The target is a type II toxin-antitoxin system HicB family antitoxin from Chloroflexota.

Target sequence: MPMELSLEEHLAVPYRLVMESFEDVDGEWRRRASYPELPGCTVVGDSAVDVIDELDLLREQLIQQMFESGTPVPIPRPPLRSRPPILDEARLGFVKYLLEKGAISEHENG

Starting nanobody sequence: DVQLVESGGGLVQPGGSLRLSCAASESIASLKQVAWYRQGPGEQRELVAVIFKGGGTYYADSVKGRFTISRDNAKNMVYLLMSNLRPEDTAVYYCNRSINGPWGQGTQVTVSS

Modelled complex:
């Protein structure tokens, strides 16, 4: 019997991330980030950090659209059983706390 | 909660153009994204275009090259410029900051000769 994933489980499936910088036809350097295993999931922009964050938002929207429409959502790997290692979130929360208290400075290598 | 209200729909001939507006009750500058969706007769809602806070955009393949999403932070508006309209673009169009709702009444676009 095939297992069907819930929406929450689909949102926890890890996809391969690809990012590149390229010179566009107008001479401007841009960033393109995509999840090739999730069709159409590509964002182009000027800032690599913004583009990655925006790509993740797009990933959530596309997965939800496919799930609600009954379109099979790609599952190239099993969903993560917990939130991804939240070193960044826990560490980010702690780093944000330290910044608020003046214990460390943002962008120390100016 | 940010309220988003759609307007600008109407009846247009194939090949025509139309600009939809999405008016926000609060500043759109702080929103991570604003998206346009559409739902055709008897169809499910589909994502059409997204504009992100950082300026990145997404377009569904069916509208690439014909639709342009933009925002005007000073007017607190997001726009969808639709060009070279086709009968299959007939739908109720919705703007929203996330797919989780709530959904407004939308604005009807009808492309018919």

All structures here were modelled, so every effect on binding is a prediction, not a measurement.

The first step made Phe52→Trp + Tyr58→Phe in the nanobody's CDR2 loop. Phe52 had rested against target Glu54, Leu57 and Leu58, and Tyr58 against target Leu58. The variant came out behind in the prediction, so the starting design remained the template. No reliable binding pose emerged to show why.

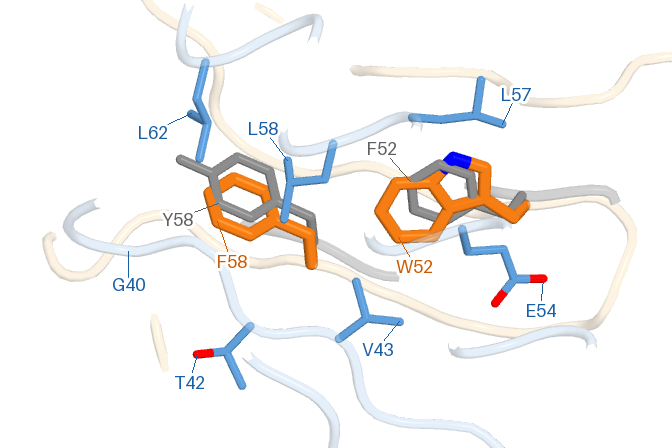
Phe52→Trp + Tyr58→Phe, with old side chains gray, new ones orange, and target residues, including Glu54, Leu57 and Leu58, blue. In every panel, a dashed line is a polar contact in that particular model; the description keeps to bonds found in a majority of the models.

Next came Lys53→Gln + Thr57→Leu. Lys53 had only grazed target Glu54, and Thr57 the target strand from Thr42 to Val44. Predicted affinity was much higher, and this became the template. Binder Leu57 formed a backbone-to-backbone hydrogen bond with target Val44, while binder Asn100 gained a hydrogen bond to target Gln64. The pair may have seated CDR2 better along the strand.

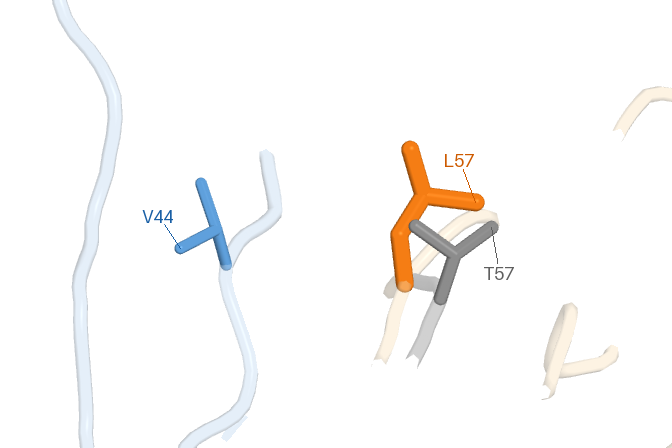
Thr57→Leu beside target Val44.

Phe52→Arg + Gly54→Phe replaced a ring lying on target Val43, Glu54 and Leu57, and a glycine whose backbone hydrogen-bonded to target Glu54. The modelled interaction got far weaker, with no convincing pose. A charge on a largely nonpolar patch, or bulk in a tight loop, could have been responsible.

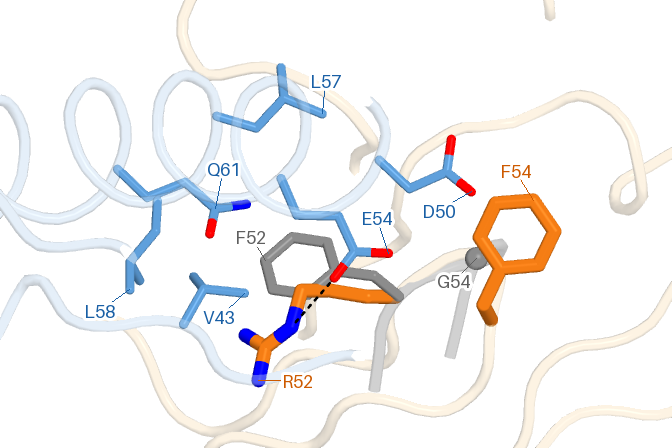
Phe52→Arg + Gly54→Phe near target Val43, Asp50, Glu54 and Leu57.

Gly56→Arg + Leu57→Phe altered two binder residues that made backbone hydrogen bonds, to target Glu54 and Val44 respectively. It was predicted to destabilize the complex severely. The binder could not be placed reliably, perhaps because the larger side chains crowded the target strand.

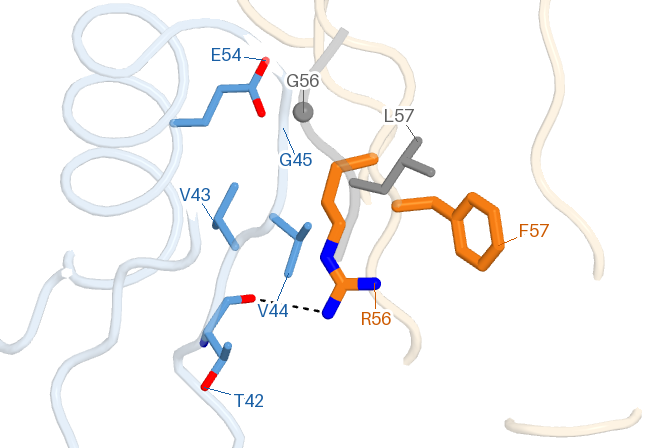
Gly56→Arg + Leu57→Phe near target Val43, Val44 and Glu54.

In Gly54→His + Leu57→Met, the outgoing residues again held backbone bonds to target Glu54 and Val44. Predicted affinity was lower. Both bonds survived and His54 added packing against target Asp50, so the contacts did not explain the loss.

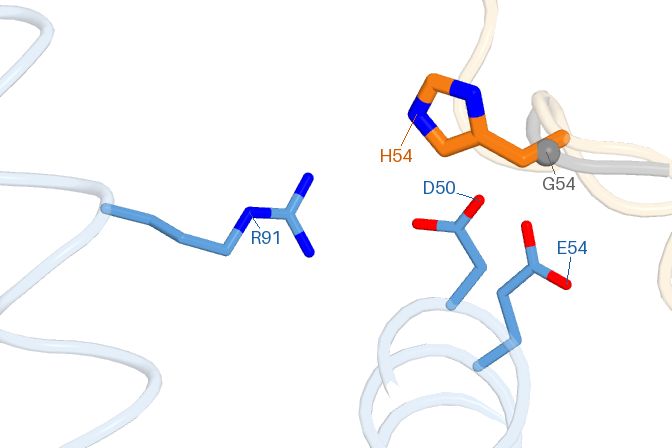
Gly54→His with target Asp50, Glu54 and Arg91.

Tyr58→Arg + Ile99→Lys reached into both CDR2 and CDR3. Tyr58 had touched target Leu58 and Leu62, and Ile99 target Gln64 and Gln65. This variant came out far behind in the prediction and had no dependable pose. Positive charges were probably poor replacements for side chains packed against a helix.

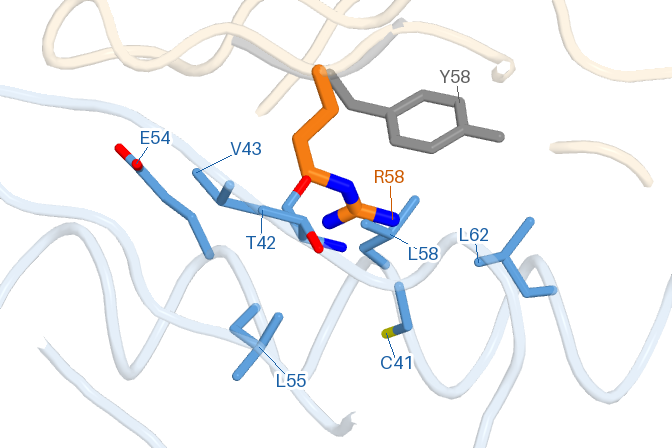
Tyr58→Arg, laid onto the template's pose, near target Leu58 and Leu62.

The following step was Gln33→Met + Ser98→Asp. Gln33, in CDR1, had hydrogen-bonded to target Gln61, while Ser98 had no lasting target contact. The modelled interaction got stronger, and both substitutions entered the template. Met33 now packed against Gln61, Asp98 brushed it, and binder Ile99 gained packing and a backbone hydrogen bond there. A snugger fit around this glutamine may have outweighed the lost side-chain bond.

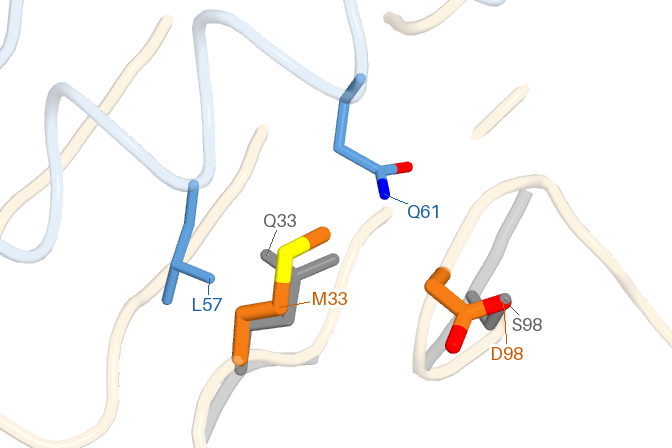
Gln33→Met + Ser98→Asp with target Leu57 and Gln61.

Leu57→Ile + Tyr58→Arg changed the backbone partner of target Val44 and the ring on target Leu58. Predicted affinity was much lower. Yet both contacts persisted, Arg58 bonded to the backbone of target Gly40, and binder Met33 reached target Leu57. The contacts offered no explanation, a reminder that more of them need not mean a better design.

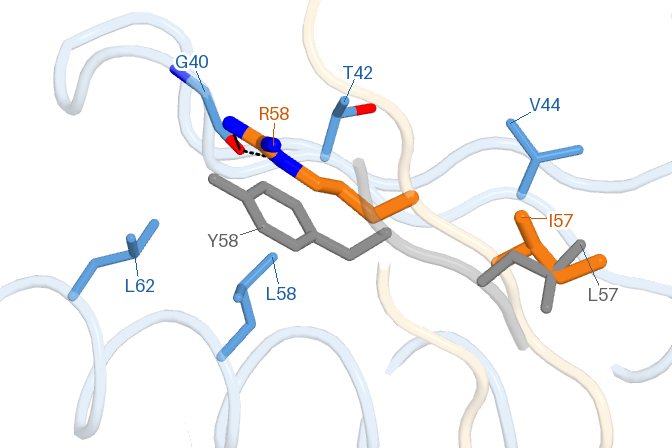
Leu57→Ile + Tyr58→Arg near target Gly40, Val44 and Leu58.

Phe52→Thr + Gly56→Asn removed the ring covering target Val43, Glu54, Leu57 and Leu58, along with a glycine bonded to Glu54. The pair was predicted to destabilize the complex greatly. Both new residues hydrogen-bonded to Glu54, and Asn56 also to the backbone of target Val44. However, binder Leu57 and Ile99 lost their backbone bonds, and binder Gln44 no longer packed against target Ser69. The new polar contacts apparently could not make up for the missing ring and disturbed fit.

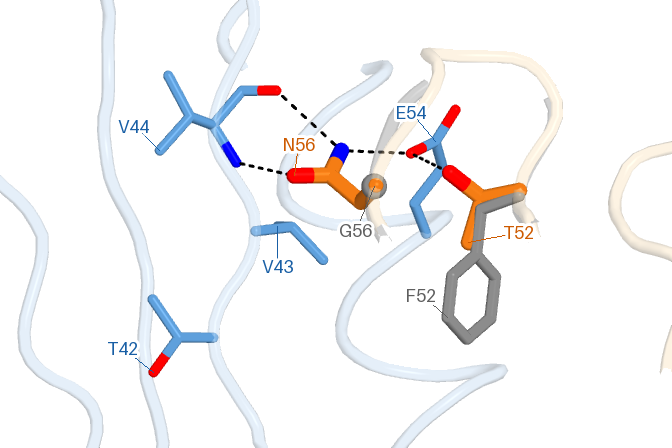
Phe52→Thr + Gly56→Asn near target Val43, Val44 and Glu54, with the old binder laid onto the new pose.

Phe52→Tyr + Asn100→Ser added a hydroxyl to that same ring and shortened a residue lightly touching target Gln64. The modelled interaction got weaker. Tyr52 packed only against target Glu54 and Leu57, Ser100 made no steady contact, and binder Ile99 lost its bond to target Gln61 and its packing with Gln65. The hydroxyl may have suited the nonpolar patch poorly.

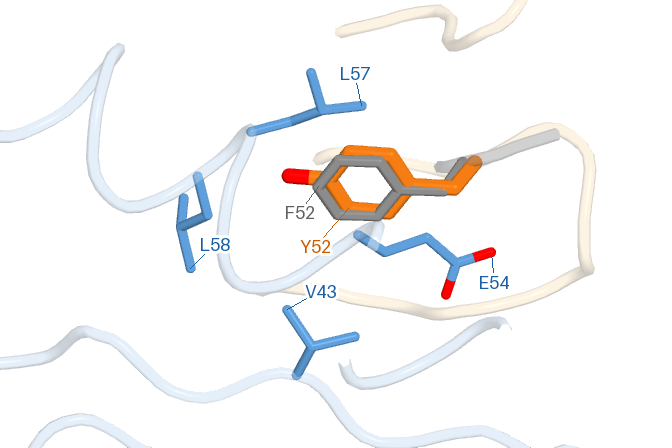
Phe52→Tyr with target Val43, Glu54, Leu57 and Leu58.

Then came Tyr58→Pro + Ile99→Phe. Tyr58 had leaned on target Leu58, and Ile99 on target Gln61, Gln64 and Gln65. The result fell far behind the template in the prediction. Phe99 reached target Glu68, but binder Leu57 lost its bond to target Val44 and binder Phe52 left target Val43. Proline's constrained backbone may have distorted the strand pairing.

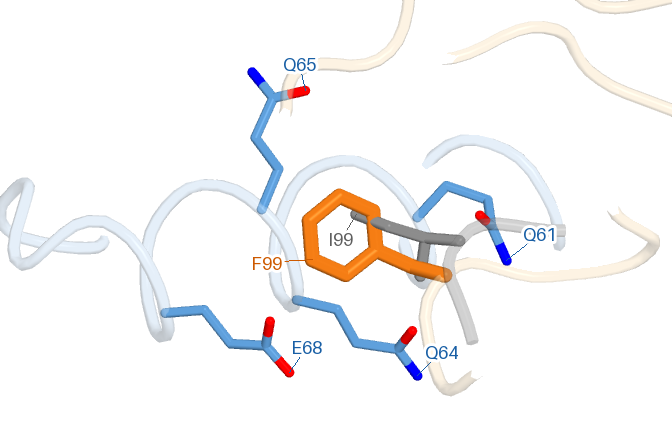
Ile99→Phe with target Gln61, Gln64, Gln65 and Glu68.

Gln53→Lys + Asp98→Asn changed residues that only skimmed target Glu54 and Gln61, respectively. Predicted affinity was lower. The new residues made the same faint contacts, leaving the cause unclear, although both substitutions made the binder more positive.

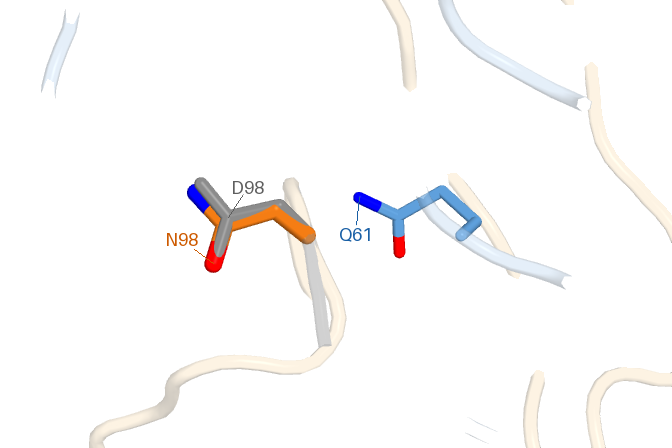
Asp98→Asn beside target Gln61.

Gly56→Met + Tyr58→Thr replaced a glycine bonded to target Glu54 and the tyrosine against target Leu58. The modelled interaction became much weaker, and no trustworthy pose was found. Position 56 may have had little room for a side chain.

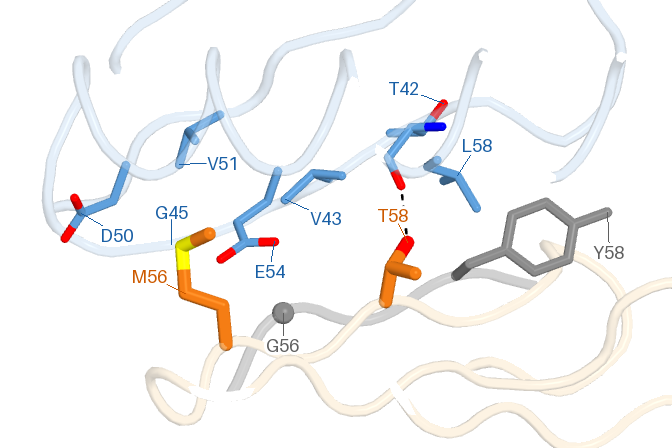
Gly56→Met + Tyr58→Thr near target Val43, Glu54 and Leu58.

Gly56→Leu + Ile99→Pro changed that glycine again, together with the isoleucine whose backbone bonded to target Gln61. This was predicted to destabilize the complex sharply, leaving the pose uncertain. Besides possible crowding at 56, proline lacks a backbone NH and could have reshaped CDR3.

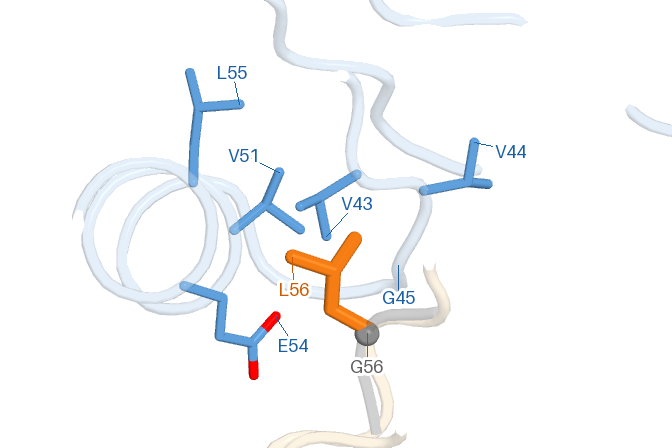
Gly56→Leu, laid onto the template's pose, near target Val43, Val44 and Glu54.

With Phe52→His + Gly56→Ala, both outgoing residues had contacted target Glu54, the ring also covering the nearby valine and leucines. Predicted affinity was far lower, with no settled pose. Even a methyl group may have been too much at 56, though the more polar ring at 52 could also have contributed.

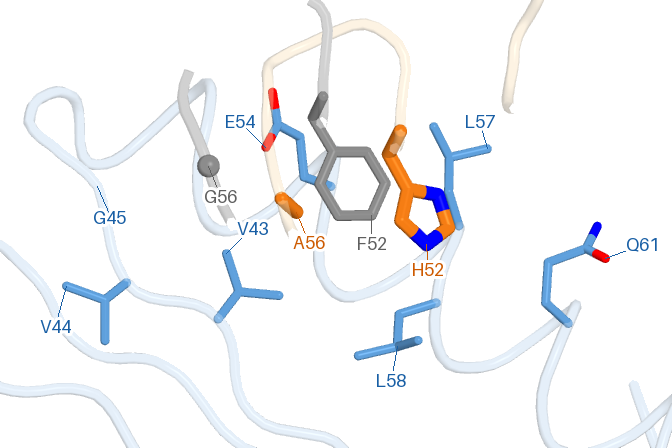
Phe52→His + Gly56→Ala near target Val43, Glu54, Leu57 and Leu58.

Gly56→Tyr + Tyr58→Gln revisited the binder's contacts with target Glu54 and Leu58. It came out far behind in the prediction. There was no clear pose to inspect, but the result fitted a need for glycine's small size or backbone freedom at 56.

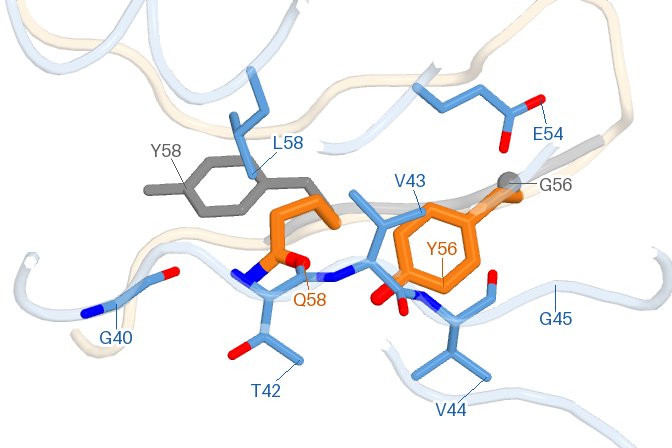
Gly56→Tyr + Tyr58→Gln, laid onto the template's pose, near target Thr42, Glu54 and Leu58.

Tyr58→Ser + Gly101→Ala removed the ring from target Leu58 and altered a CDR3 residue with no regular target contact. The pair was predicted to stabilize the complex and became the template. Ser58 hydrogen-bonded to the backbone of target Thr42, while binder Met33 and Leu47 gained packing against target Leu57 and Leu62, respectively. Serine may have helped secure the strand, though Ala101, still without a steady contact, could have acted through loop shape.

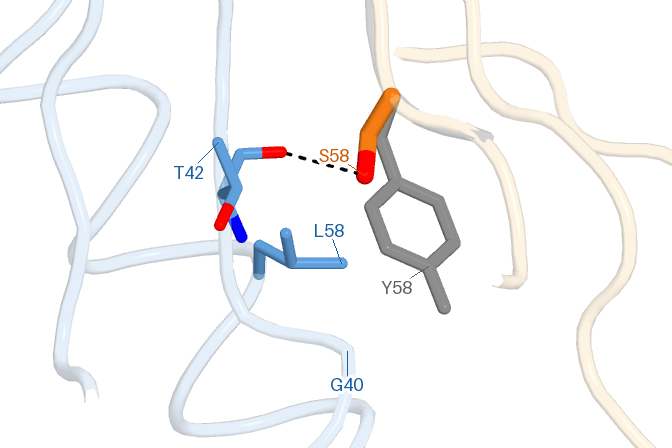
Tyr58→Ser near target Gly40, Thr42 and Leu58, with the old binder laid onto the new pose.

Phe52→His + Ile99→Gln followed. Phe52 had covered target Val43, Glu54 and Leu57, and Ile99 had lain against target Gln64 and Gln65. The modelled interaction got weaker. Gln99 kept the old contacts and added a hydrogen bond to Gln64, but His52 lost target Leu57, suggesting that nonpolar packing mattered more.

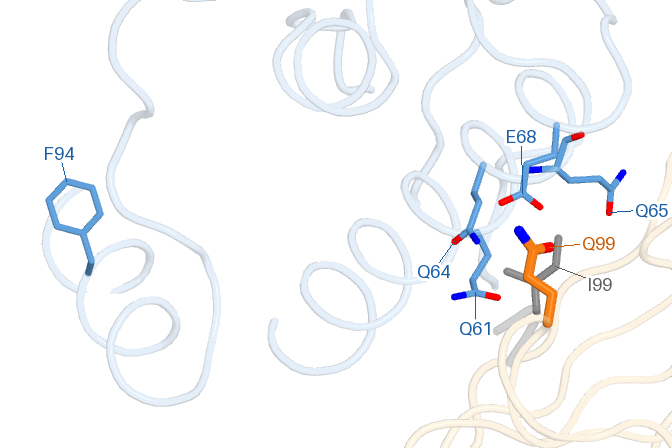
Ile99→Gln near target Gln61, Gln64 and Gln65.

Phe52→Tyr + Asp98→Thr changed the same ring and the aspartate brushing target Gln61. Predicted affinity was much lower. Tyr52 lost target Val43, Thr98 had no stable contact, binder Met33 left target Leu57, and binder Ile99 lost its bond to Gln61. Both Tyr52 variants thus gave up Val43 and that bond, hinting that the hydroxyl shifted the binder.

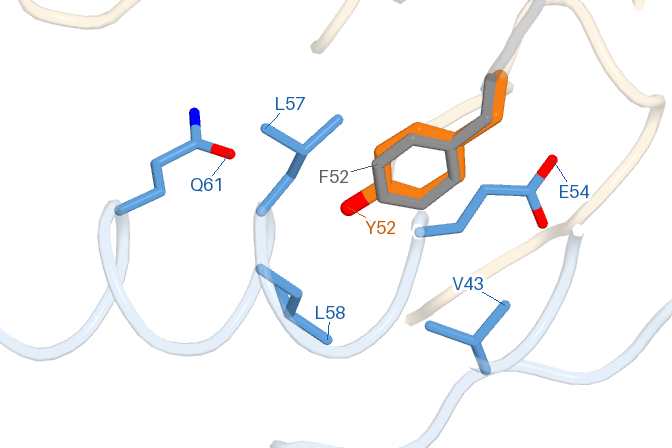
Phe52→Tyr near target Val43, Glu54, Leu57 and Gln61.

The best design overall carried Gln33→Met + Lys53→Gln + Thr57→Leu + Tyr58→Ser + Ser98→Asp + Gly101→Ala. It came out far ahead of the start in the prediction, with a confidently modelled interface.

Final sequence: DVQLVESGGGLVQPGGSLRLSCAASESIASLKMVAWYRQGPGEQRELVAVIFQGGGLSYADSVKGRFTISRDNAKNMVYLLMSNLRPEDTAVYYCNRDINAPWGQGTQVTVSS

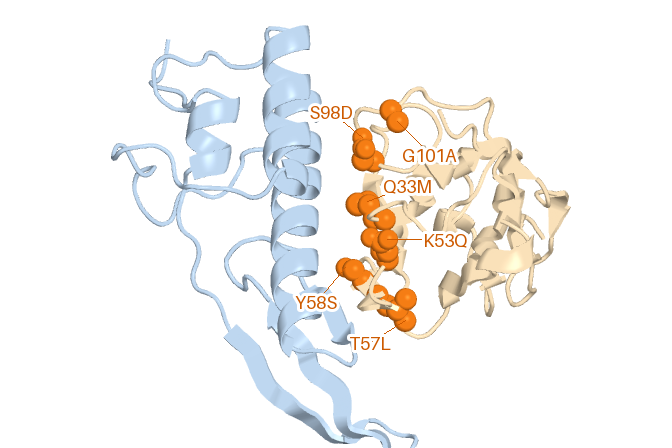
The final complex, with the target pale blue, the binder pale orange and the changed side chains as orange spheres.

The predictions favor a binder that holds both the target's strand and its neighboring helix. Along the strand, that means binder Leu57 pairing its backbone with target Val44 and a small polar Ser58 bonding to target Thr42. Between strand and helix, they favor Phe52's plain aromatic ring over target Val43, Glu54 and Leu57, with glycines kept at binder positions 54 and 56.

On the helix, target Gln61 is the hub, met by the binder's flexible, nonpolar Met33 and by hydrogen bonds from Tyr37 and the Ile99 backbone. Ile99's aliphatic side chain lies on target Gln64 and Gln65, supported by binder Asn100 at Gln64, Leu47 at target Leu62 and Gln65, and Gln44 at target Ser69.

Because substitutions came in pairs, no single one was isolated. Still, the predictions argue against replacing binder Phe52, Gly54, Gly56 or Ile99, against arginine or proline at 58, and against trading backbone bonds and nonpolar packing for extra side-chain hydrogen bonds.